Interviewer: The target is glutathione peroxidase: MSENETNDAAAAADTPPDHLSVNPRSPAFNAEALQRGVGIRFKGRQRTDIEEYSVSEGWVRVQAGKTVDRKGQPLTLKLKGKVEAWYEDLGDNPPVAKKG

The starting nanobody is: QVQLVESGGGLVQAGGSLRLSCAASHFTVSLGNMAWFRRAPGKEREFVAAILRGGGRTYYADSVKGRFTISRDHAKNTVSLQMNSLRPEDTAVYYCAARYGWSASYDRPELYAYWGQGTRVTVSA

In silico complex, binder last:
């Protein structure tokens, strides 16, 4: 792909958005990103229960049991920690969005 | 636009079988959670079965466990529900539902962003 390793910033890694939500009513909803599949690692462990994340701010939201909010969406708990995200359509060694 | 189109509903005698199919467009069925819900006359939608993104782990409502099987076909981009040993209580409109995401949650309608129009299943005594 890239012809020059020194242009990593110019070749901008193919990584998910910094902030992403699966909730269609969220301003961070992004169907194009979600359609590719997005893997998430939180505090070094891959998670399958994440509803929303921010890589730069270092948090995820996970479902809080069976409770729903006033708009009918699952209530979530915000958990602070290191977040990494990647697209699942890129095979075994995708670029990973992460802080630092 | 994501579209989900169900087919395969109909009238069947108790003890019989039907296979429902859900064709998806602009949604890759292997990259999202897919589910079937149903609505019987006068009742709210209830969860029937789900197949999760990735490895395809499946879940079933207790009322259908052992009788229904959810599956997906990546080549056709479809999800199917094989329904065996049907009972009159299975009479309902069956809906295919989809959500993007990495969530393991599957059994609540509010989790799903996209819905089909439904296909009617009637099971006669």
């Amino acid at each position: 792909m890239s012809e020059n390793e020194t242009n990593d910033a110019a070749a901008a890694a193919d990584t998910p958005p910094d902030h992403l939500s699966v909730n269609p009513r969220s301003p961070a909803f992004n169907a194009e990103a979600l359609q590719r599949g997005v893997g998430i690692r939180f505090k070094g462990r891959q998670r399958t229960d994440i509803e929303e994340y921010s890589v730069s701010e270092g948090w995820v939201r996970v479902q809080a049991g069976k409770t729903v909010d006033r708009k009918g969406q699952p209530l979530t708990l915000k958990l602070k920690g290191k977040v990494e995200a990647w697209y699942e359509d890129l095979g075994d060694n995708p670029p990973v969005a992460k802080k630092g | 636009q994501v579209q989900l189109v169900e087919s395969g509903g109909g009238l069947v005698q108790a003890g019989g079988s039907l296979r429902l199919s859900c064709a998806a467009s602009h949604f890759t069925v292997s990259l999202g959670n897919m589910a079937w819900f149903r609505r019987a006359p006068g009742k709210e939608r209830e969860f029937v079965a789900a197949i999760l993104r990735g490895g395809g782990r499946t879940y079933y409502a207790d009322s259908v466990k052992g009788r229904f099987t959810i599956s997906r076909d990546h080549a056709k981009n479809t999800v199917s529900l094989q329904m065996n040993s049907l009972r009159p209580e299975d009479t309902a409109v069956y809906y295919c539902a989809a959500r993007y995401g990495w969530s393991a949650s599957y059994d609540r309608p509010e989790l799903y962003a996209y819905w089909g129009q439904g296909t009617r299943v009637t099971v006669s005594a």

Designer: Every structure and binding outcome here is computed rather than measured.

Interviewer: Numbering sequentially along each chain, the first step gives the nanobody threonine in place of His26 and serine in place of Trp102. What happens?

Designer: In CDR1, the His26 backbone hydrogen-bonds to target Gln35. In CDR3, Trp102 lies against target Val22, Leu34, Val38, Ile40, Thr48 and Ile50, and pairs backbones with Asp49. The replacements are predicted to boost binding, and this becomes the working design. Thr26 only grazes target Gln35, and Ser102 target Thr48 and Glu51, so the contacts don't explain the gain.

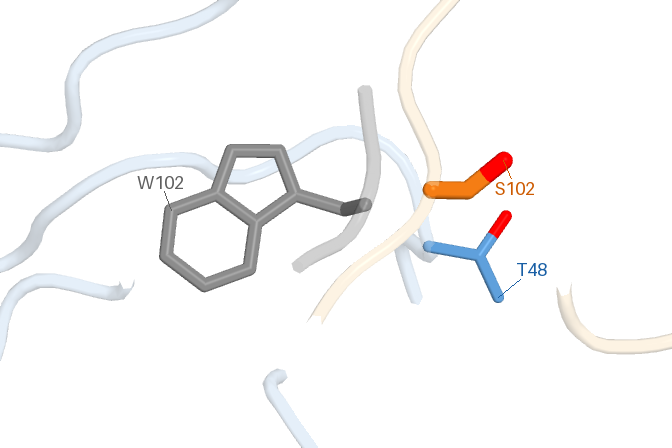
Serine (orange) in place of Trp102 (gray, overlaid), with target Thr48 (blue). Dashes in these pictures mark polar contacts in a single prediction; the text follows the consensus of the predictions, so the two can differ.

Interviewer: What about glycine in place of Arg53, in CDR2?

Designer: Arg53 forms a salt bridge with target Glu88. Without it, the nanobody is far less likely to bind, by the model, and has no reliable pose. That charge pair probably anchors CDR2.

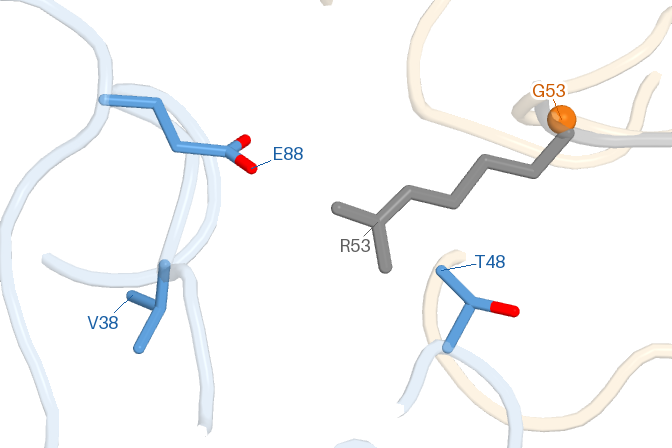
Glycine in place of Arg53, overlaid on the earlier pose with target Val38, Thr48 and Glu88.

Interviewer: And isoleucine in place of Arg99, threonine in place of Ser103 and glutamine in place of Glu110?

Designer: In CDR3, Arg99 pairs with target Glu51, Ser103 hydrogen-bonds to target Gln63, and Glu110 skims target Gly72 and Gln73. The set is predicted to diminish binding sharply. No dependable complex emerges; the lost salt bridge is one suspect.

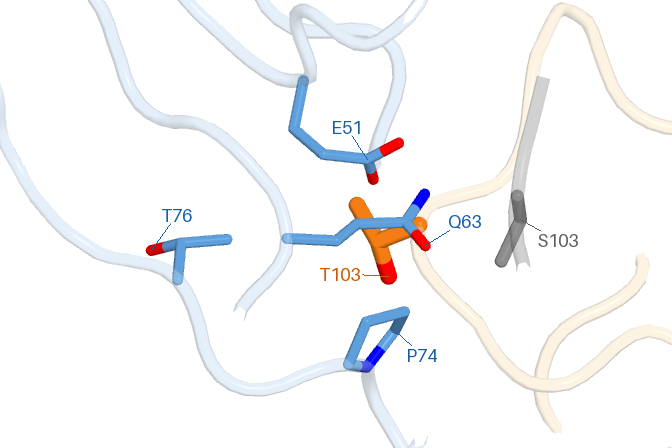
Threonine in place of Ser103, overlaid near target Glu51 and Gln63.

Interviewer: How do phenylalanine in place of Tyr100 and leucine in place of Ala104 fare?

Designer: Tyr100 rests against target Val22, Leu34 and Gln35, while Ala104 just reaches target Gln63. This variant is much less likely to bind, by the model. Its placement is uncertain, and either the missing hydroxyl or the added bulk could be responsible.

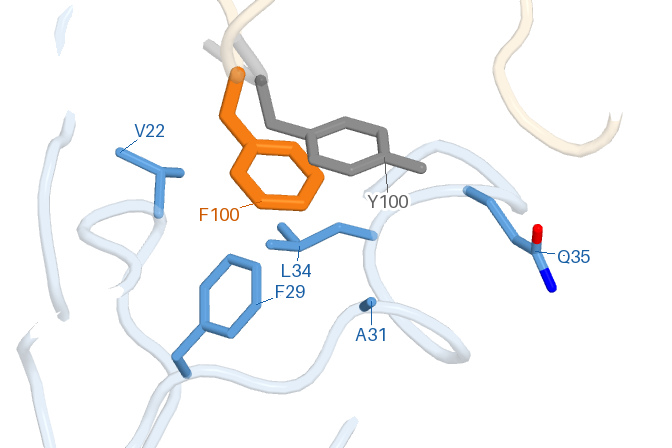
Phenylalanine in place of Tyr100, overlaid near target Val22, Leu34 and Gln35.

Interviewer: What of threonine in place of Leu31, leucine in place of Ser102 and glutamate in place of Arg108?

Designer: Leu31, in CDR1, contacts target Gln35 and Gly37. Ser102 brushes target Thr48 and Glu51, and Arg108 target Val68. Together they are predicted to diminish binding. There is no trustworthy pose, but leucine at 102 may suit its acidic surroundings poorly.

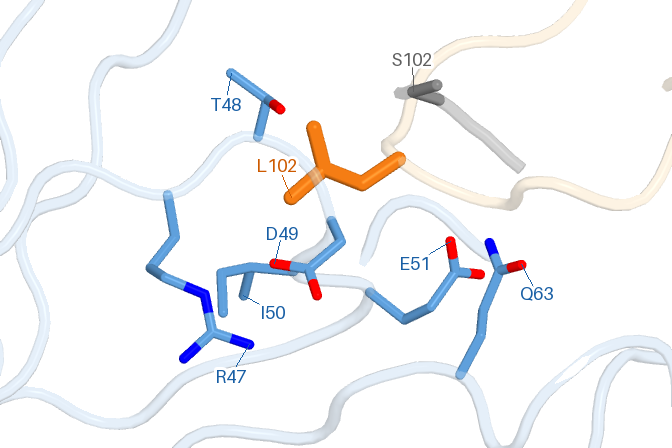
Leucine in place of Ser102, overlaid near target Thr48, Asp49 and Glu51.

Interviewer: Then leucine in place of Ser103 and tyrosine in place of Arg108?

Designer: Ser103 hydrogen-bonds to target Gln63, and Arg108 lightly touches target Val68. The result is less likely to bind, by the model, with no settled pose. Leucine's inability to make that side-chain bond may contribute.

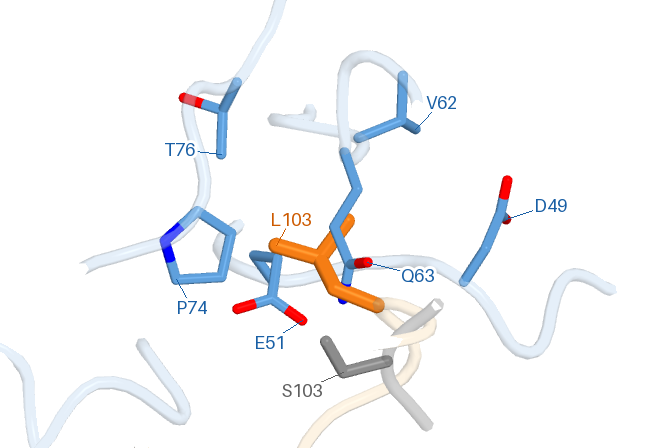
Leucine in place of Ser103, overlaid near target Glu51 and Gln63.

Interviewer: And asparagine in place of Glu110, with isoleucine in place of Ala113?

Designer: Glu110 grazes target Gly72 and Gln73; Ala113 sits against target Pro24. This step is predicted to diminish binding. The geometry is unresolved, though branched isoleucine might crowd the proline where a methyl group fits.

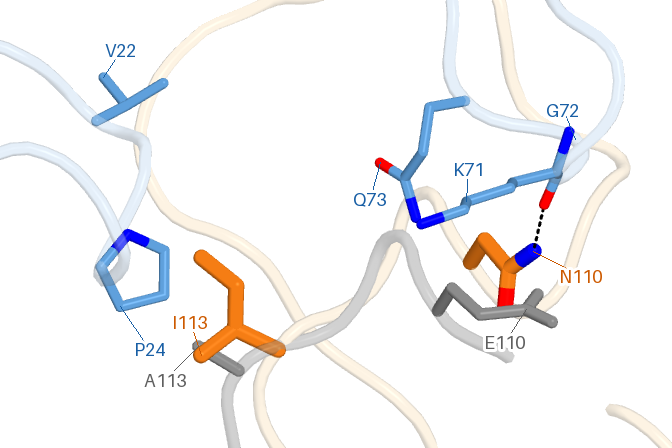
Asparagine in place of Glu110 and isoleucine in place of Ala113, with target Pro24, Gly72 and Gln73.

Interviewer: What follows from leucine in place of Ser103 and aspartate in place of Ala104?

Designer: Both old residues meet target Gln63, serine through a hydrogen bond and alanine marginally. The variant is far less likely to bind, by the model, and cannot be placed reliably. Besides losing the hydroxyl, it may suffer repulsion from target Asp49 and Glu51.

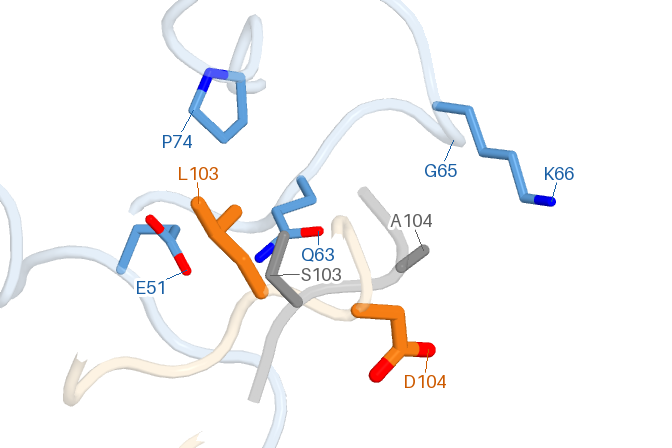
Leucine in place of Ser103 and aspartate in place of Ala104, overlaid near target Glu51 and Gln63.

Interviewer: What about threonine in place of Leu31 alone?

Designer: The working design, unchanged since the first step, has Leu31 against target Gln35 and Gly37. Threonine is predicted to boost binding and is kept. It retains those contacts, adds target Arg36 and hydrogen-bonds to the Gln35 backbone, suggesting that a small polar side chain suits this helix end. Elsewhere, Ser102 engages target Asp49, Glu51 and Gln63, while Ser103 loses its hydrogen bond.

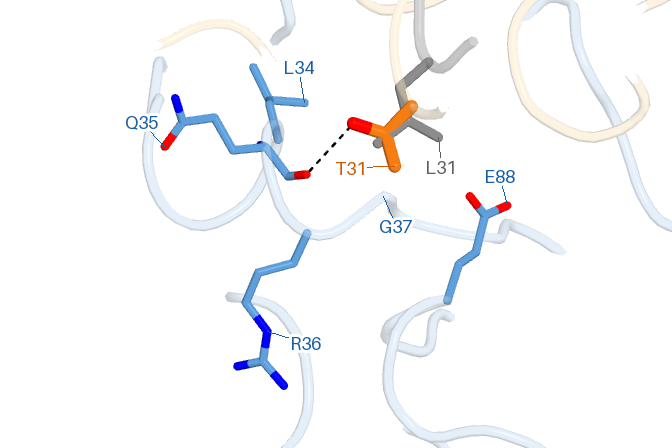
Threonine in place of Leu31, with target Gln35, Arg36 and Gly37.

Interviewer: And tryptophan in place of Arg99?

Designer: Arg99 makes the salt bridge to target Glu51. Replacing it is predicted to diminish binding greatly, leaving no credible pose. This isolated change suggests that a neutral ring cannot stand in for the positive charge.

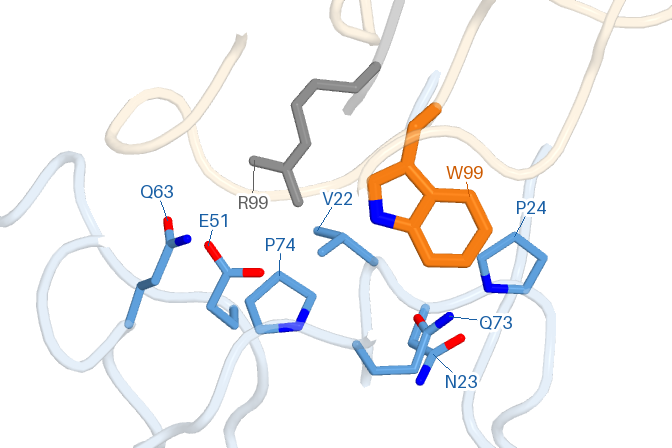
Tryptophan in place of Arg99, with target Pro24, Glu51 and Gln63.

Interviewer: How about glycine in place of Thr26 and alanine in place of Thr28?

Designer: Both threonines only skim target Gln35. The variant is less likely to bind, by the model. Gly26 still grazes Gln35, Ala28 has no lasting contact, and the pose shifts. Tyr100 trades target Val22 for Ala31, Thr31 loses target Gly37, and Ser102 loses target Asp49. The threonines may help position CDR1.

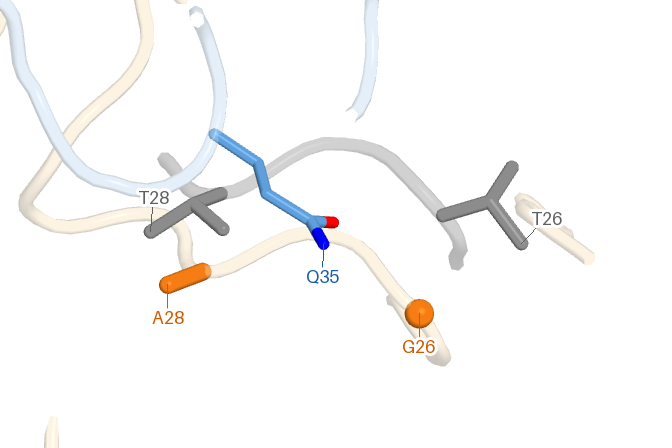
Glycine in place of Thr26 and alanine in place of Thr28, with target Gln35.

Interviewer: Next, histidine in place of Thr26 and serine in place of Arg108?

Designer: Thr26 brushes target Gln35; Arg108 lies along target Lys66 and hydrogen-bonds to its backbone. The result is more likely to bind, by the model, and becomes the working design. His26 and Ser108 merely graze those same partners. Removing a positive charge beside lysine might help, but neither replacement is isolated.

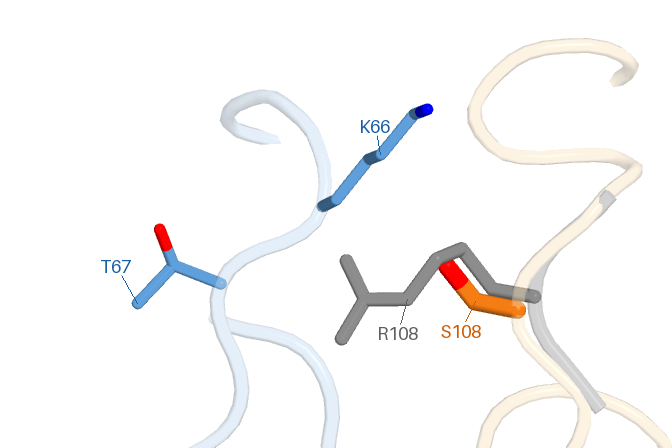
Serine in place of Arg108, with target Lys66 and Thr67.

Interviewer: What does leucine in place of Ala104 do by itself?

Designer: Ala104 just reaches target Gln63. Leucine is predicted to diminish binding. It presses against target Asp49 and Gln63, perhaps covering polar groups without offering them hydrogen bonds.

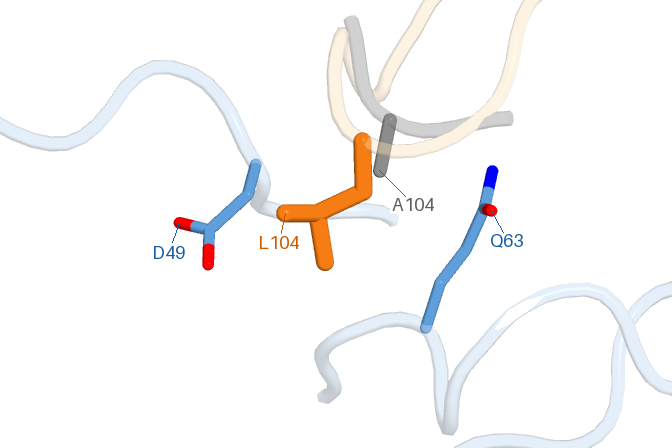
Leucine in place of Ala104, with target Asp49 and Gln63.

Interviewer: And alanine in place of Thr31, with asparagine in place of Ser102?

Designer: Thr31 contacts target Gln35 through Gly37, with a hydrogen bond to the Gln35 backbone. Ser102 touches target Asp49, and its backbone bonds to Glu51. The variant is less likely to bind, by the model. Ala31 keeps only its packing against target Gln35, and Asn102 meets target Thr48 instead. Either lost hydrogen bond could matter.

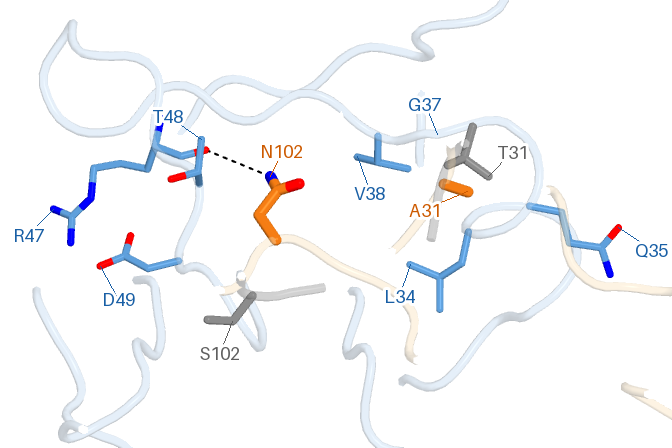
Alanine in place of Thr31 and asparagine in place of Ser102, with target Gln35, Thr48 and Asp49.

Interviewer: What of glutamine in place of Ala104 and isoleucine in place of Leu111?

Designer: Ala104 skims target Gln63, and Leu111 leans on target Pro74. Predicted binding is essentially unchanged, so the working design stays. The Gln104 backbone bonds to target Gln63, while Ile111 pairs backbones with target Gly72, which Glu110 also contacts. These gains may just offset the lost proline contact.

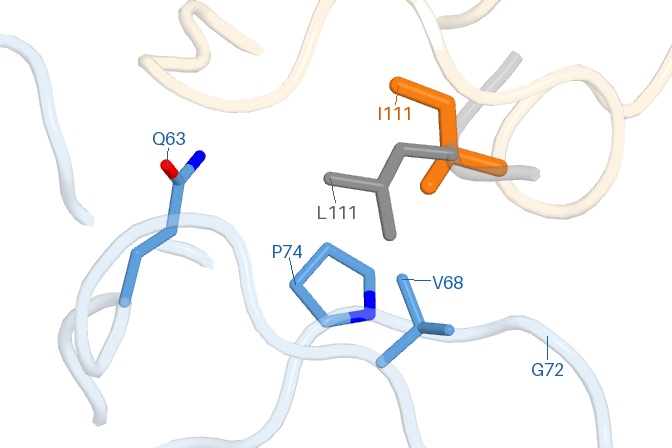
Isoleucine in place of Leu111, with target Gly72 and Pro74.

Interviewer: How do phenylalanine in place of Tyr100, asparagine in place of Leu111 and histidine in place of Tyr114 fare?

Designer: Tyr100 nestles among target Val22, Phe29, Leu34 and Gln35. Leu111 meets target Pro74, and Tyr114 brushes target Pro24 and Phe29. The set is predicted to boost binding and carries forward. Phe100 adds target Ala31, Asn111 hydrogen-bonds to target Gln63, and His114 and Ala113 rest on target Pro24.

Thr28 and Ser103 gain hydrogen bonds to the target's Gln35 backbone and Gln63, respectively. Thr31 loses its hydrogen bond and target Arg36, and Ser102 eases off target Asp49. Matching a nonpolar ring to a greasy patch and an amide to glutamine plausibly helps, though no single replacement can take the credit.

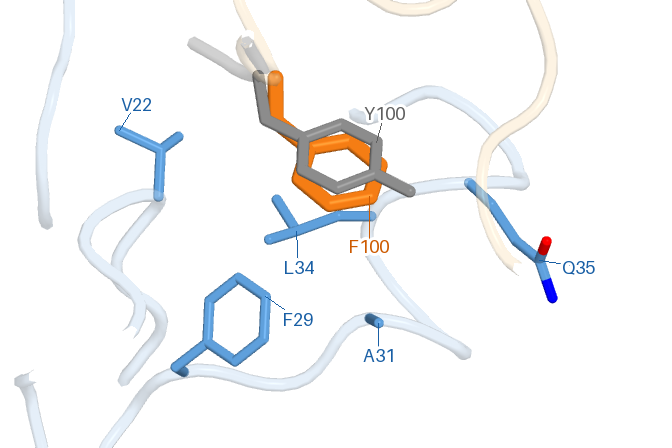
Phenylalanine in place of Tyr100, with target Val22, Phe29, Ala31, Leu34 and Gln35.

Interviewer: Then glycine in place of His26, proline in place of Thr28 and leucine in place of Thr31?

Designer: His26 grazes target Ala31 and Gln35, Thr28 bonds to that glutamine's backbone, and Thr31 contacts target Gln35 and Gly37. This variant is far less likely to bind, by the model, and lacks a reliable pose. Losing both hydroxyls and altering backbone flexibility may spoil CDR1's fit.

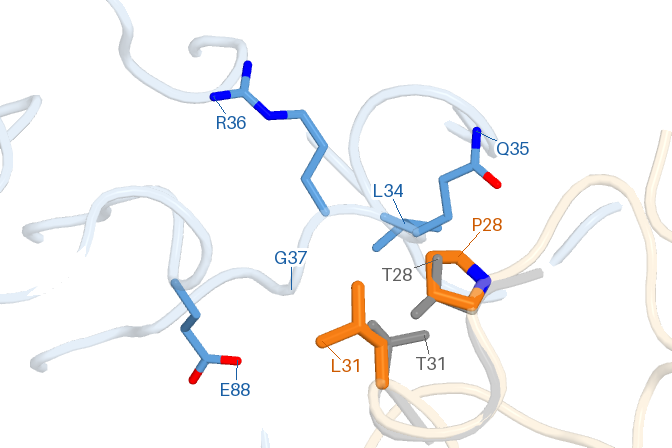
Proline in place of Thr28 and leucine in place of Thr31, overlaid near target Gln35 and Gly37.

Interviewer: And tryptophan in place of Phe27, tyrosine in place of Arg99 and glycine in place of Ser102?

Designer: The Phe27 backbone bonds to target Gln35, Arg99 pairs with target Glu51, and Ser102 skims target Thr48, Asp49 and Glu51. The step is predicted to diminish binding severely, with no convincing complex. Every variant lacking Arg99 does this badly, which points to the salt bridge.

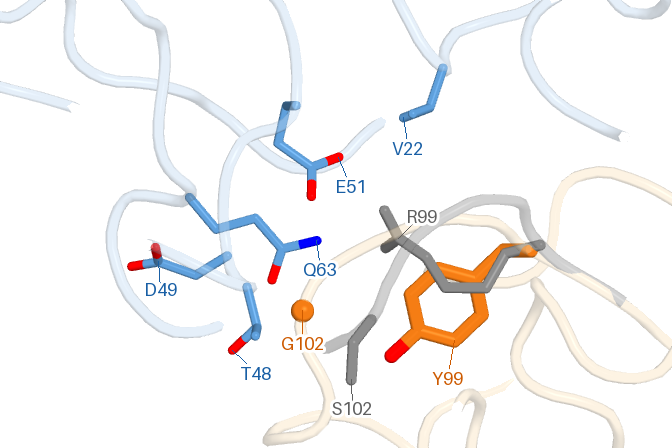
Tyrosine in place of Arg99 and glycine in place of Ser102, overlaid near target Asp49 and Glu51.

Interviewer: Which design comes out best?

Designer: The working design with Thr31, Phe100, Ser102, Ser108, Asn111 and His114. It is far more likely to bind than the start, by the model, and its interface is confidently predicted: QVQLVESGGGLVQAGGSLRLSCAASHFTVSTGNMAWFRRAPGKEREFVAAILRGGGRTYYADSVKGRFTISRDHAKNTVSLQMNSLRPEDTAVYYCAARFGSSASYDSPENYAHWGQGTRVTVSA

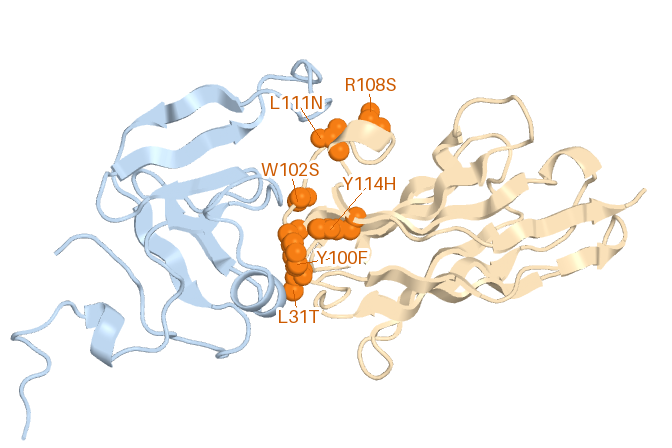
The final complex, with the target pale blue, the nanobody pale orange and side chains differing from the start as orange spheres.

Interviewer: What does this target want from a binder?

Designer: The predictions most clearly favor arginines at nanobody positions 53 and 99, facing target Glu88 and Glu51, and threonine at 31, beside target Gln35 and Gly37. Evidence from combined replacements supports threonine at 28 against target Gln35, an aromatic ring at 100 on the patch around target Val22, Phe29 and Leu34, and Ser103 and Asn111 as hydrogen-bond partners for target Gln63. It also favors serines at 102 and 108, with Ala113 and His114 against target Pro24.

The predictions argue against removing either arginine, stripping CDR1 of its threonines, or putting leucine at 31 or 104 and, less certainly, at 102 or 103.